# A nanobody series against a Streptomyces peptidoglycan binding-like protein

The target was a peptidoglycan binding-like domain-containing protein from Streptomyces, possibly a single domain of it: MNLLPARAAASAALTVSLLLGSAAAASAASAPAEPDLTGLSCGYDNRTPPPPVTLGAKGRTVMEARCLLTFWTGLQATEEEPRDVFGPDAESATRFFQEKRGLPGTGVVDAATWTELRHS

The starting binder was a 122-residue nanobody: QVQLVESGGGVVQPGRSLRLSCAASGFTSSISLMGWYRQAPGKQRELVASISYNMGLTNYADSVKGRFTISRDNSKNTMYLQMNSLKPEDTAVYYCATTTNNLGAGTDYDHWGQGTQVTVSS

Co-folded model of the target and the binder:
């Protein structure tokens, strides 16, 4: 890590505004993801809930889980565990989050964990 | 936007203690992680300790485990580093830093304090 100042991303909170479910304005009626209207979202996977995430998973669902875990626990990506990989660091952050929310500390981002990650 | 003000550095003898403080102000609602980093002469800056803003998860460098304790106050806008059993190798400039989570846009975020010198010498 050199200096962090050059990488300060100031685009705060815009993804949090998805709490109102603006995507639902399209044609109606589709009852998109009701939880998205009231919860936190990073926009990588908007399913309600996304599939469970466990150690070794990769891809956009992992990006969603890690982004939410960063907001709650401060989880950060590294070269060994980048944003789209659910490795030991992400698993540990998940267990910590689960403990703090009164969930079983499995380290698996299951449906209940997804609900709590998105519940502000 | 976020401003960080450090205090508590100084010159002490080995074995003594210091307590560093870092007060954050400004738009702090997006902070996800706060931490202390240090840079000794001729070395790269390294993480010393961090604490997550929302839930208090702590991490420590191996070299300080058992001697240093990071904490935050009830307001979540000030963090502390209690440094016990100080050694000459702890001599460095200590920087307070924060990271923010920019949900959906990116993950890197930096706000740094000016640094405070800690010197441990007899």
């Amino acid at each position: 890590m050199n200096l962090l100042p050059a990488r300060a991303a100031a685009s705060a909170a815009l993804t949090v505004s998805l709490l109102l479910g603006s995507a639902a304005a399209a044609s109606a009626a589709s009852a998109p993801a009701e939880p998205d209207l009231t919860g936190l979202s990073c926009g990588y996977d908007n399913r309600t809930p996304p599939p469970p995430v466990t150690l070794g998973a990769k891809g956009r669902t992992v990006m969603e889980a890690r982004c939410l875990l960063t907001f709650w626990t401060g989880l950060q990506a590294t070269e060994e565990e980048p944003r789209d990989v659910f490795g030991p660091d992400a698993e540990s952050a998940t267990r910590f989050f689960q403990e703090k929310r009164g969930l079983p500390g499995t380290g698996v981002v299951d449906a209940a964990t997804w609900t709590e990650l998105r519940h502000s | 936007q976020v401003q960080l003000v450090e205090s508590g550095g100084g010159v002490v003898q080995p074995g003594r203690s210091l307590r560093l403080s870092c007060a954050a102000s400004g738009f702090t609602s997006s902070i996800s992680l706060m931490g202390w980093y240090r840079q000794a002469p001729g070395k790269q800056r390294e993480l010393v300790a961090s604490i997550s803003y929302n839930m208090g998860l702590t991490n420590y460098a191996d070299s300080v485990k058992g001697r240093f304790t990071i904490s935050r106050d009830n307001s979540k806008n000030t963090m502390y580093l209690q440094m016990n059993s100080l050694k000459p190798e702890d001599t460095a400039v200590y920087y307070c830093a924060t990271t923010t989570n920019n949900l959906g846009a990116g993950t890197d975020y930096d706000h740094w304090g000016q640094g405070t010198q800690v010197t441990v010498s007899s």

Every structure and outcome here came from a prediction, not an experiment. Residues are numbered sequentially along each chain, not by an antibody scheme.

## The site

All three of the nanobody's binding loops, or CDRs, met the target. In CDR1, Ser32 lay against target Thr70, and Leu33 against target Gly74 and Gln76. In CDR2, Ser52 and Asn54 hydrogen-bonded to the target backbone at Thr73 and Phe71, respectively. Binder Met55 sat among helical target residues including Phe96, which binder Leu57 also touched. In CDR3, Asn101 met target Cys67 and Thr70, while Leu103 reached target Leu40, Cys42 and Phe71.

Each trial was built on, and compared with, the best design so far, called the baseline.

## Trial 1: S32R, L33I and G104L

The predicted verdict on S32R, L33I and G104L was detrimental. Two mutations altered the CDR1 residues facing target Thr70, Gly74 and Gln76, and the third added bulk where CDR3 grazed target Cys42 and Cys67. Crowding was plausible, but the variant could not be placed reliably, so the cause stayed open.

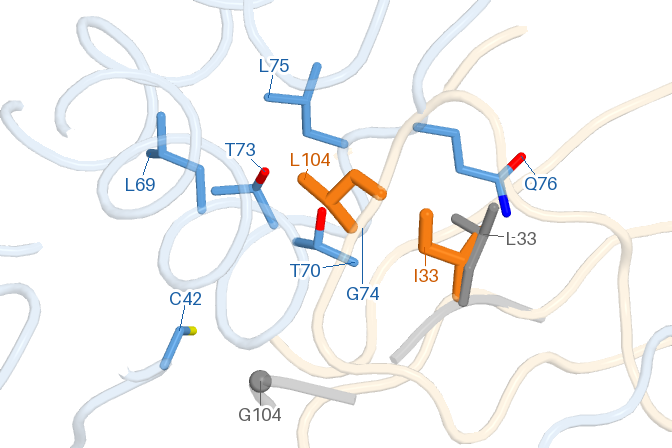
G104L and L33I are overlaid on the earlier pose near target Cys42, Gly74 and Gln76, with old side chains gray, new ones orange and target residues blue. Each close-up shows one of several predicted models, with close polar atoms joined by dashes; only those that persist from model to model count as bonds in the text.

## Trial 2: N102G and T107S

After N102G and T107S, the binder showed a loss in predicted affinity. Neither CDR3 residue had touched the target consistently, and the variant's placement was uncertain, so contacts offered no explanation. Smaller side chains may have made the loop more flexible.

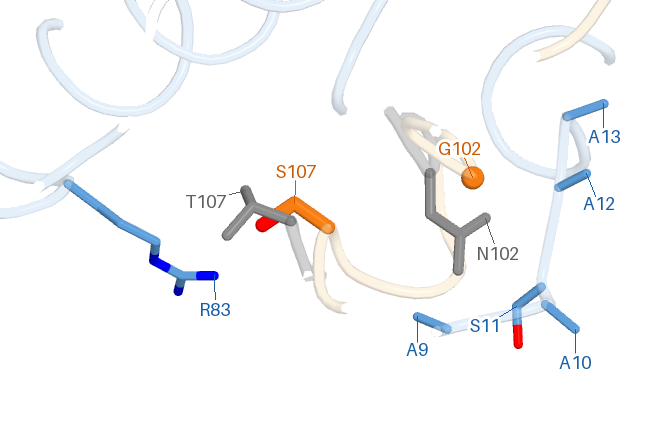
N102G and T107S are overlaid on the earlier pose, with target Ala9 to Ala13 and Arg83.

## Trial 3: L103F, G104L and D110F

In the variant with L103F, G104L and D110F, the binder's modelled hold was weaker. Of these CDR3 residues, only Leu103 had made substantial contact, with target Leu40, Cys42 and Phe71. The added bulk may have fitted poorly, though no dependable binding geometry emerged to show it.

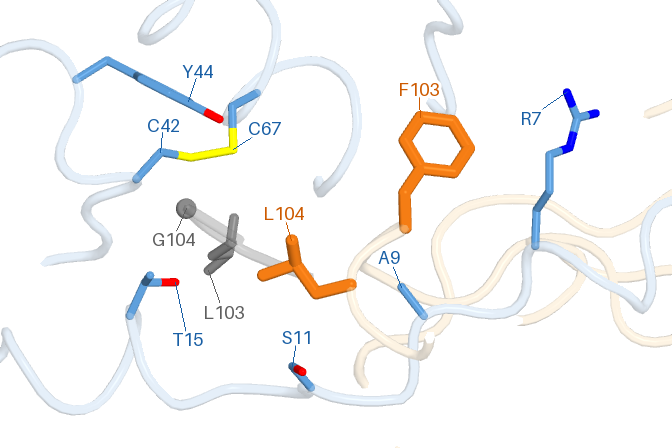
L103F and G104L are overlaid on the earlier pose near target Cys42, Tyr44 and Cys67.

## Trial 4: Y109M

With Y109M engineered in, the nanobody was predicted to be a looser partner. Binder Tyr109 had no lasting target contact, and the new complex was uncertain. The ring might have supported CDR3 itself, but the interface did not account for the loss.

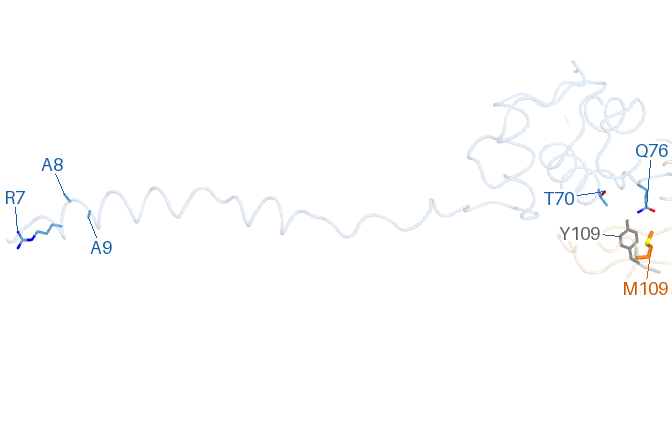
Y109M is shown with target Arg7, Thr70 and Gln76.

## Trial 5: S32K, N102F and L103Y

Under S32K, N102F and L103Y, computed affinity went down. Lysine brought length and charge to the position beside target Thr70, tyrosine replaced the leucine facing target Leu40 and Phe71, and phenylalanine enlarged a CDR3 residue that lacked a regular partner. Without a trustworthy pose, these effects could not be separated.

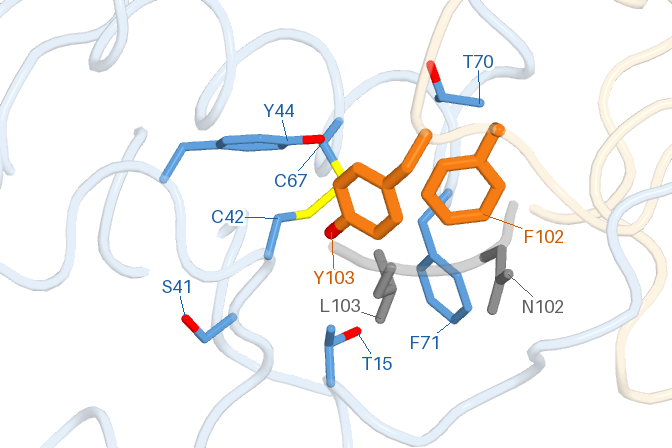
L103Y and N102F are overlaid on the earlier pose near target Cys42, Thr70 and Phe71.

## Trial 6: D108L

As far as predicted binding went, D108L was detrimental. It exchanged a CDR3 charge for a hydrophobic group. Binder Asp108 had no consistent contact in this baseline and the variant had no reliable placement, leaving the loss unexplained.

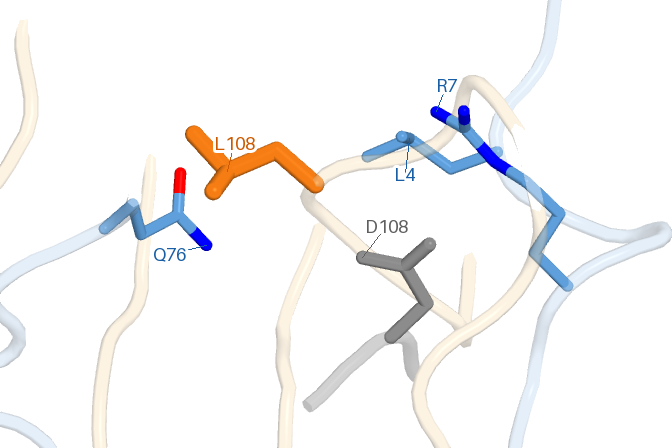
D108L is overlaid on the earlier pose, with target Leu4, Arg7 and Gln76.

## Trial 7: S52D, N54G and D110E

The computed verdict on S52D, N54G and D110E was unfavorable. Binder Ser52 and Asn54 had hydrogen-bonded to the target backbone, whereas Asp110 in CDR3 had no stable contact. Charged aspartate cannot donate a side-chain hydrogen bond, and glycine has no side chain, so CDR2 may have lost its anchoring. The new pose was too uncertain to confirm this.

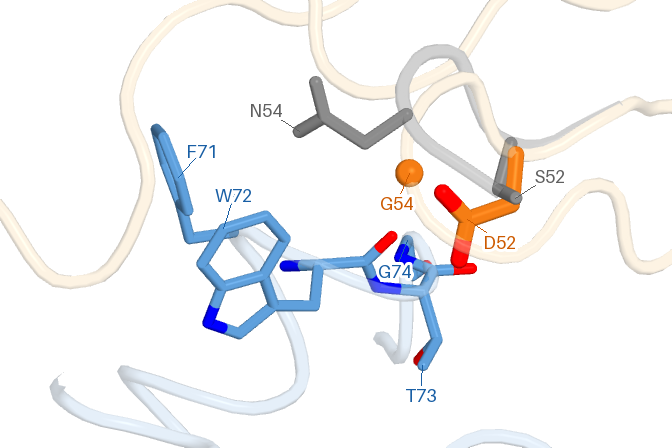
S52D and N54G are overlaid on the earlier pose beside target Phe71, Trp72 and Thr73.

## Trial 8: M55Y

After M55Y, the binder lost predicted affinity relative to the baseline, still the starting design. Binder Met55 had nestled among target Trp72, Phe96, Phe97, Lys100 and Arg101. Flexible methionine can mould itself to aromatic rings and the hydrocarbon stems of basic residues. A rigid tyrosine probably fitted less well, although its position could not be established.

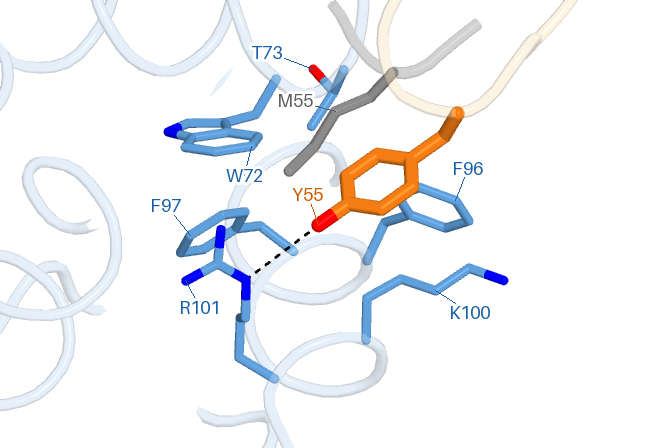
M55Y is shown among target Trp72, Phe96, Phe97, Lys100 and Arg101.

## Trial 9: N101V

In the N101V variant, the binder's predicted hold was far stronger, and this became the baseline. The CDR3 valine kept the contact with target Thr70 but gave up asparagine's hydrogen bond to the target Cys67 backbone. The pose shifted, bringing binder Ser30, Ser32 and Asn54 against target Phe71. Meanwhile, binder Ser52 lost its bond to target Thr73, and binder Leu103 left target Cys42.

A compact nonpolar residue apparently let the loops settle around target Phe71. Better packing can outweigh lost hydrogen bonds, partly because polar groups must shed water to form them.

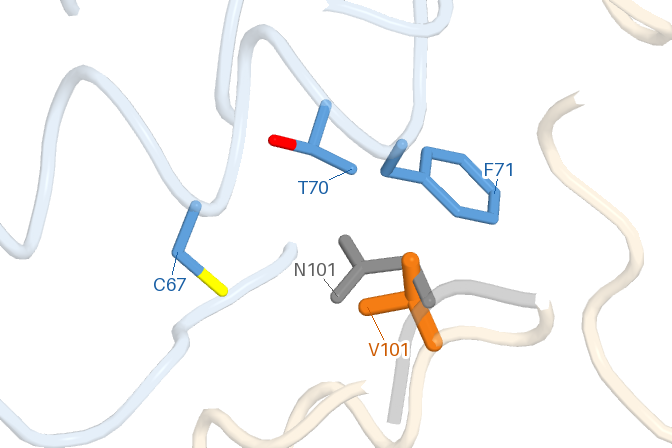
N101V is shown beside target Cys67, Thr70 and Phe71.

## Trial 10: N54R and V101F

With N54R and V101F built in, the nanobody was expected to be a looser partner. Binder Arg54 kept asparagine's contacts with target Phe71 and Trp72, while binder Phe101 reached target Cys67 as well as Thr70. In the shifted pose, binder Leu103 regained target Cys42, but CDR1 came off target Phe71 and binder Gly106 lost its backbone hydrogen bond to target Tyr44. The larger ring may have propped the interface open, though neither mutation was tested alone.

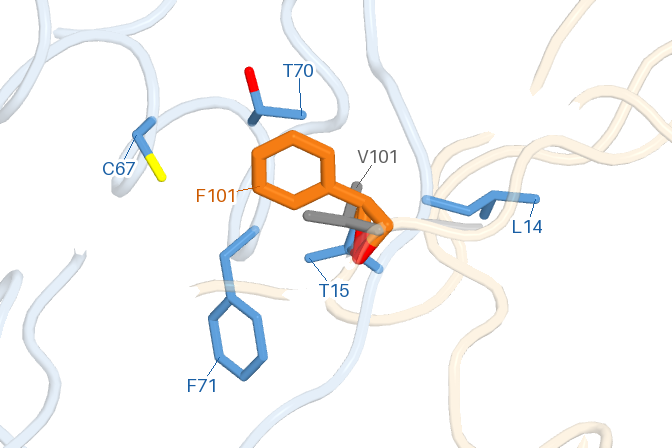
V101F is shown near target Cys67, Thr70 and Phe71, with the old binder overlaid on the new pose.

## Trial 11: D108E

Under D108E, predicted affinity held steady. In this baseline, binder Asp108 formed a salt bridge with target Arg83. The longer glutamate preserved it and also touched and hydrogen-bonded to target Thr70, while binder Ser30 slipped off target Phe71. These changes may have cancelled out, and aspartate was retained.

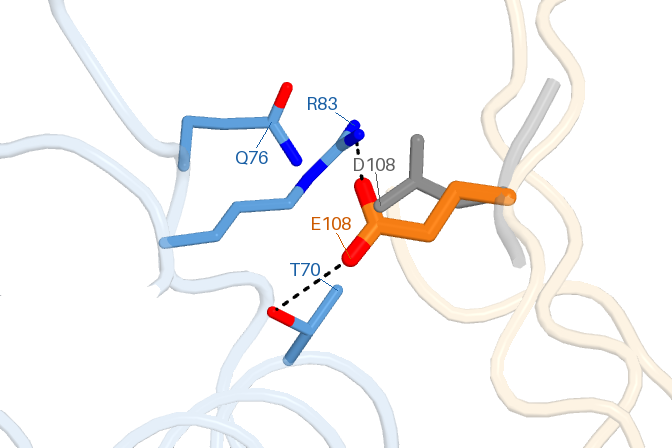
D108E is shown with target Thr70, Gln76 and Arg83.

## Trial 12: L103N

For modelled binding, L103N was highly detrimental. Binder Leu103 had rested against target Leu40 and Phe71, whereas asparagine found no lasting contact and the nanobody adopted a different pose. Because the two side chains are similar in size, the result pointed to a need for hydrophobicity here.

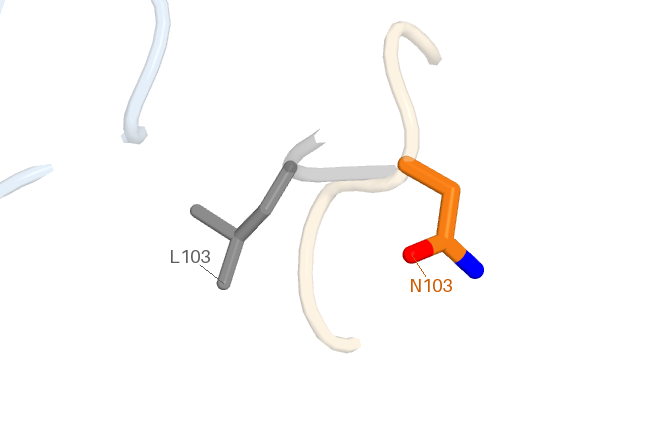
L103N is shown with the old binder overlaid on the new pose and no target residue near enough to draw.

## Trial 13: N54R and G104A

The predicted verdict on N54R with G104A was beneficial, and both entered the baseline. Binder Arg54 retained the hydrogen bond to the target Phe71 backbone and the packing against target Phe71 and Trp72. Binder Ala104, like glycine, only brushed target Ser41 and Cys42. The pose shifted, and binder Ser30 left target Phe71.

These contacts did not explain the gain. Arginine may have lain more favorably against the aromatic rings, or alanine may have stiffened CDR3. The result also made V101F the likelier cause of the loss in trial 10.

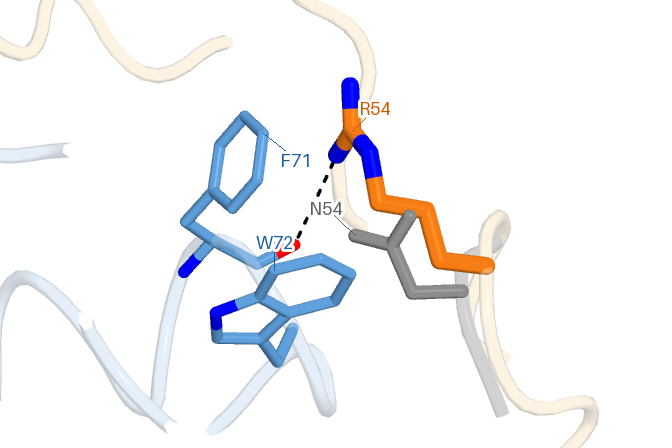
N54R is shown beside target Phe71 and Trp72, with the old binder overlaid on the new pose.

## Trial 14: L33D and L103I

After L33D and L103I, the binder showed a large loss in computed affinity. Binder Asp33 kept target Gly74 but lost Gln76, while binder Ile103 added target Ser41 and Cys42 to leucine's contacts. As the pose moved, binder Ser32 lost a hydrogen bond to the target Thr70 backbone, and binder Val101 lost contact with target Phe71. Placing a charge where leucine had packed could have been costly, as could isoleucine's different branching.

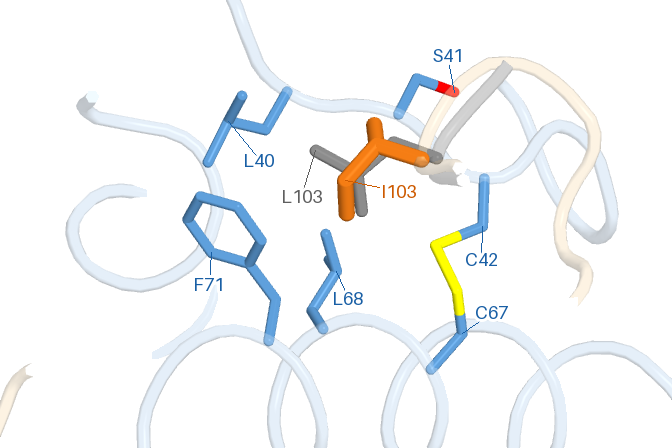
L103I is shown among target Leu40, Ser41, Cys42 and Phe71.

## Trial 15: D110R

In the D110R variant, the binder's predicted hold was essentially unchanged, and the baseline stood. By now binder Asp110 touched target Leu3 and hydrogen-bonded to its backbone. Arginine bonded to target Gln76 instead. Tolerance of a charge reversal suggested that this CDR3 position could trade partners cheaply.

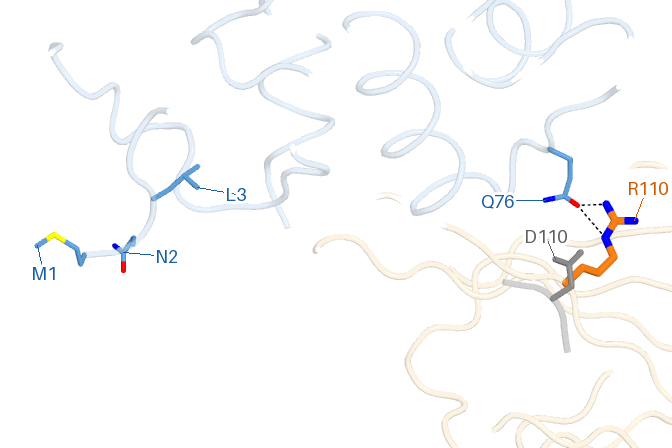
D110R is shown with target Met1, Asn2, Leu3 and Gln76.

## Trial 16: S52T, T58V and G106A

With S52T, T58V and G106A introduced, the nanobody was predicted to be a much looser partner. In CDR2, Thr52 still lay against target Thr73, and position 58 remained without a regular contact. In CDR3, Ala106 touched target Tyr44 but lacked glycine's backbone hydrogen bonds to target Tyr44 and Arg83. Binder Leu33 also left target Gln76. Glycine may have allowed a backbone shape needed for those bonds, but G106A was not tested separately.

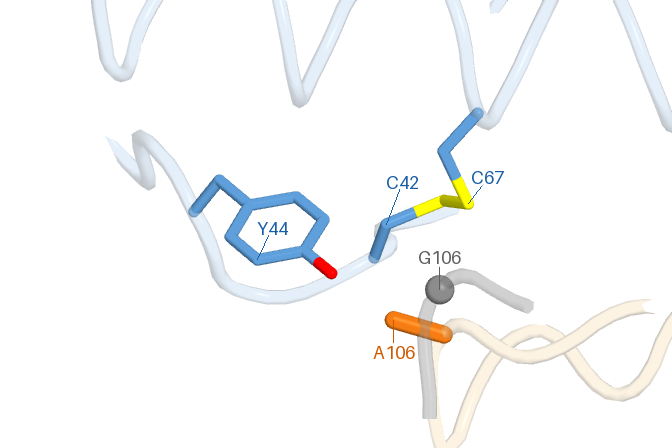
G106A is shown near target Cys42, Tyr44 and Cys67, with the old binder overlaid on the new pose.

## Trial 17: S32A, L57G and T99N

Under S32A, L57G and T99N, predicted affinity went up, and all three were kept. Binder Ala32 traded serine's hydrogen bond to target Thr70 for packing there, while staying against target Phe71. Binder Gly57 gave up most of leucine's contact with target Phe96. In CDR3, Asn99 kept threonine's hydrogen bond to target Gln76 and added packing against it.

In the shifted pose, binder Ser52 gained hydrogen bonds to the target backbone at Trp72 and Thr73. Smaller side chains may have let CDR2 seat more closely, though no single mutation could be credited.

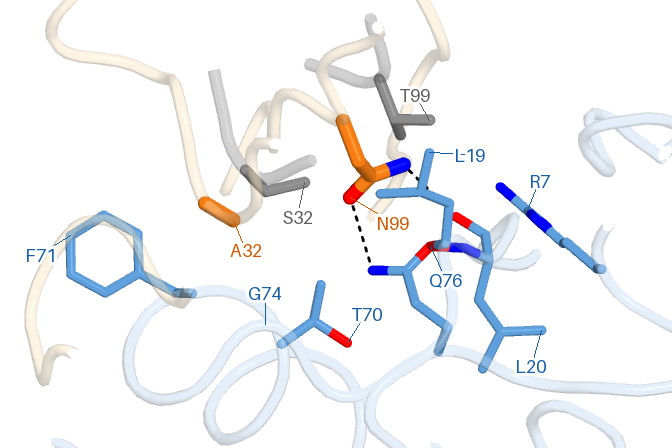
S32A and T99N are shown with target Thr70, Phe71, Gly74 and Gln76.

## The resulting design

The best design carried S32A, N54R, L57G, T99N, N101V and G104A, and was predicted to bind far better than the start.

Its sequence was: QVQLVESGGGVVQPGRSLRLSCAASGFTSSIALMGWYRQAPGKQRELVASISYRMGGTNYADSVKGRFTISRDNSKNTMYLQMNSLKPEDTAVYYCATNTVNLAAGTDYDHWGQGTQVTVSS

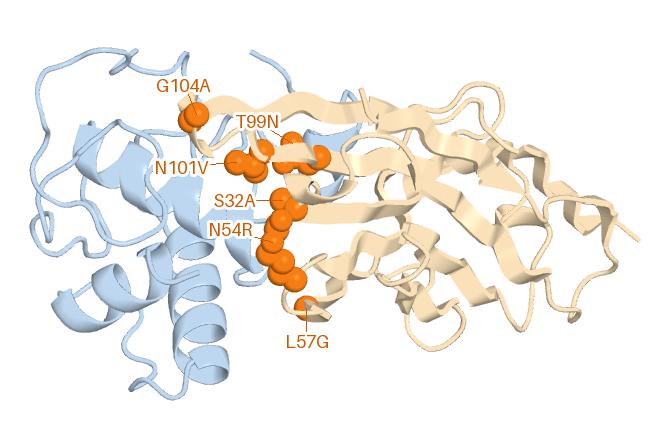
The final complex is shown with the target pale blue, the binder pale orange and the side chains that differ from the start as orange spheres.

## What this target wants from a binder

The predictions favored compact nonpolar side chains around target Thr70 and Phe71. The clearest evidence was for valine at binder position 101 and for leucine at 103, which also met target Leu40. Alanine at 32 fitted the same pattern. They also favored flexible methionine at 55 among the target's aromatic residues, and the best design retained leucine at 33 against target Gly74 and Gln76.

Hydrogen bonds framed this packing: binder Ser52 and Arg54 to the target's helical backbone, Asn99 to target Gln76, and the Gly106 backbone to target Tyr44. Support for these residues, and for those at 32 and 33, came only from combined mutations.

The predictions tolerated glutamate at binder position 108 and arginine at 110. They disfavored polar asparagine at 103 and, in the starting design, tyrosine at 55, leucine at 108 and methionine at 109. More tentatively, they argued against charges at 32 and 33, aromatic rings at 101 and 103, a bulky residue at 104, and replacing Gly106.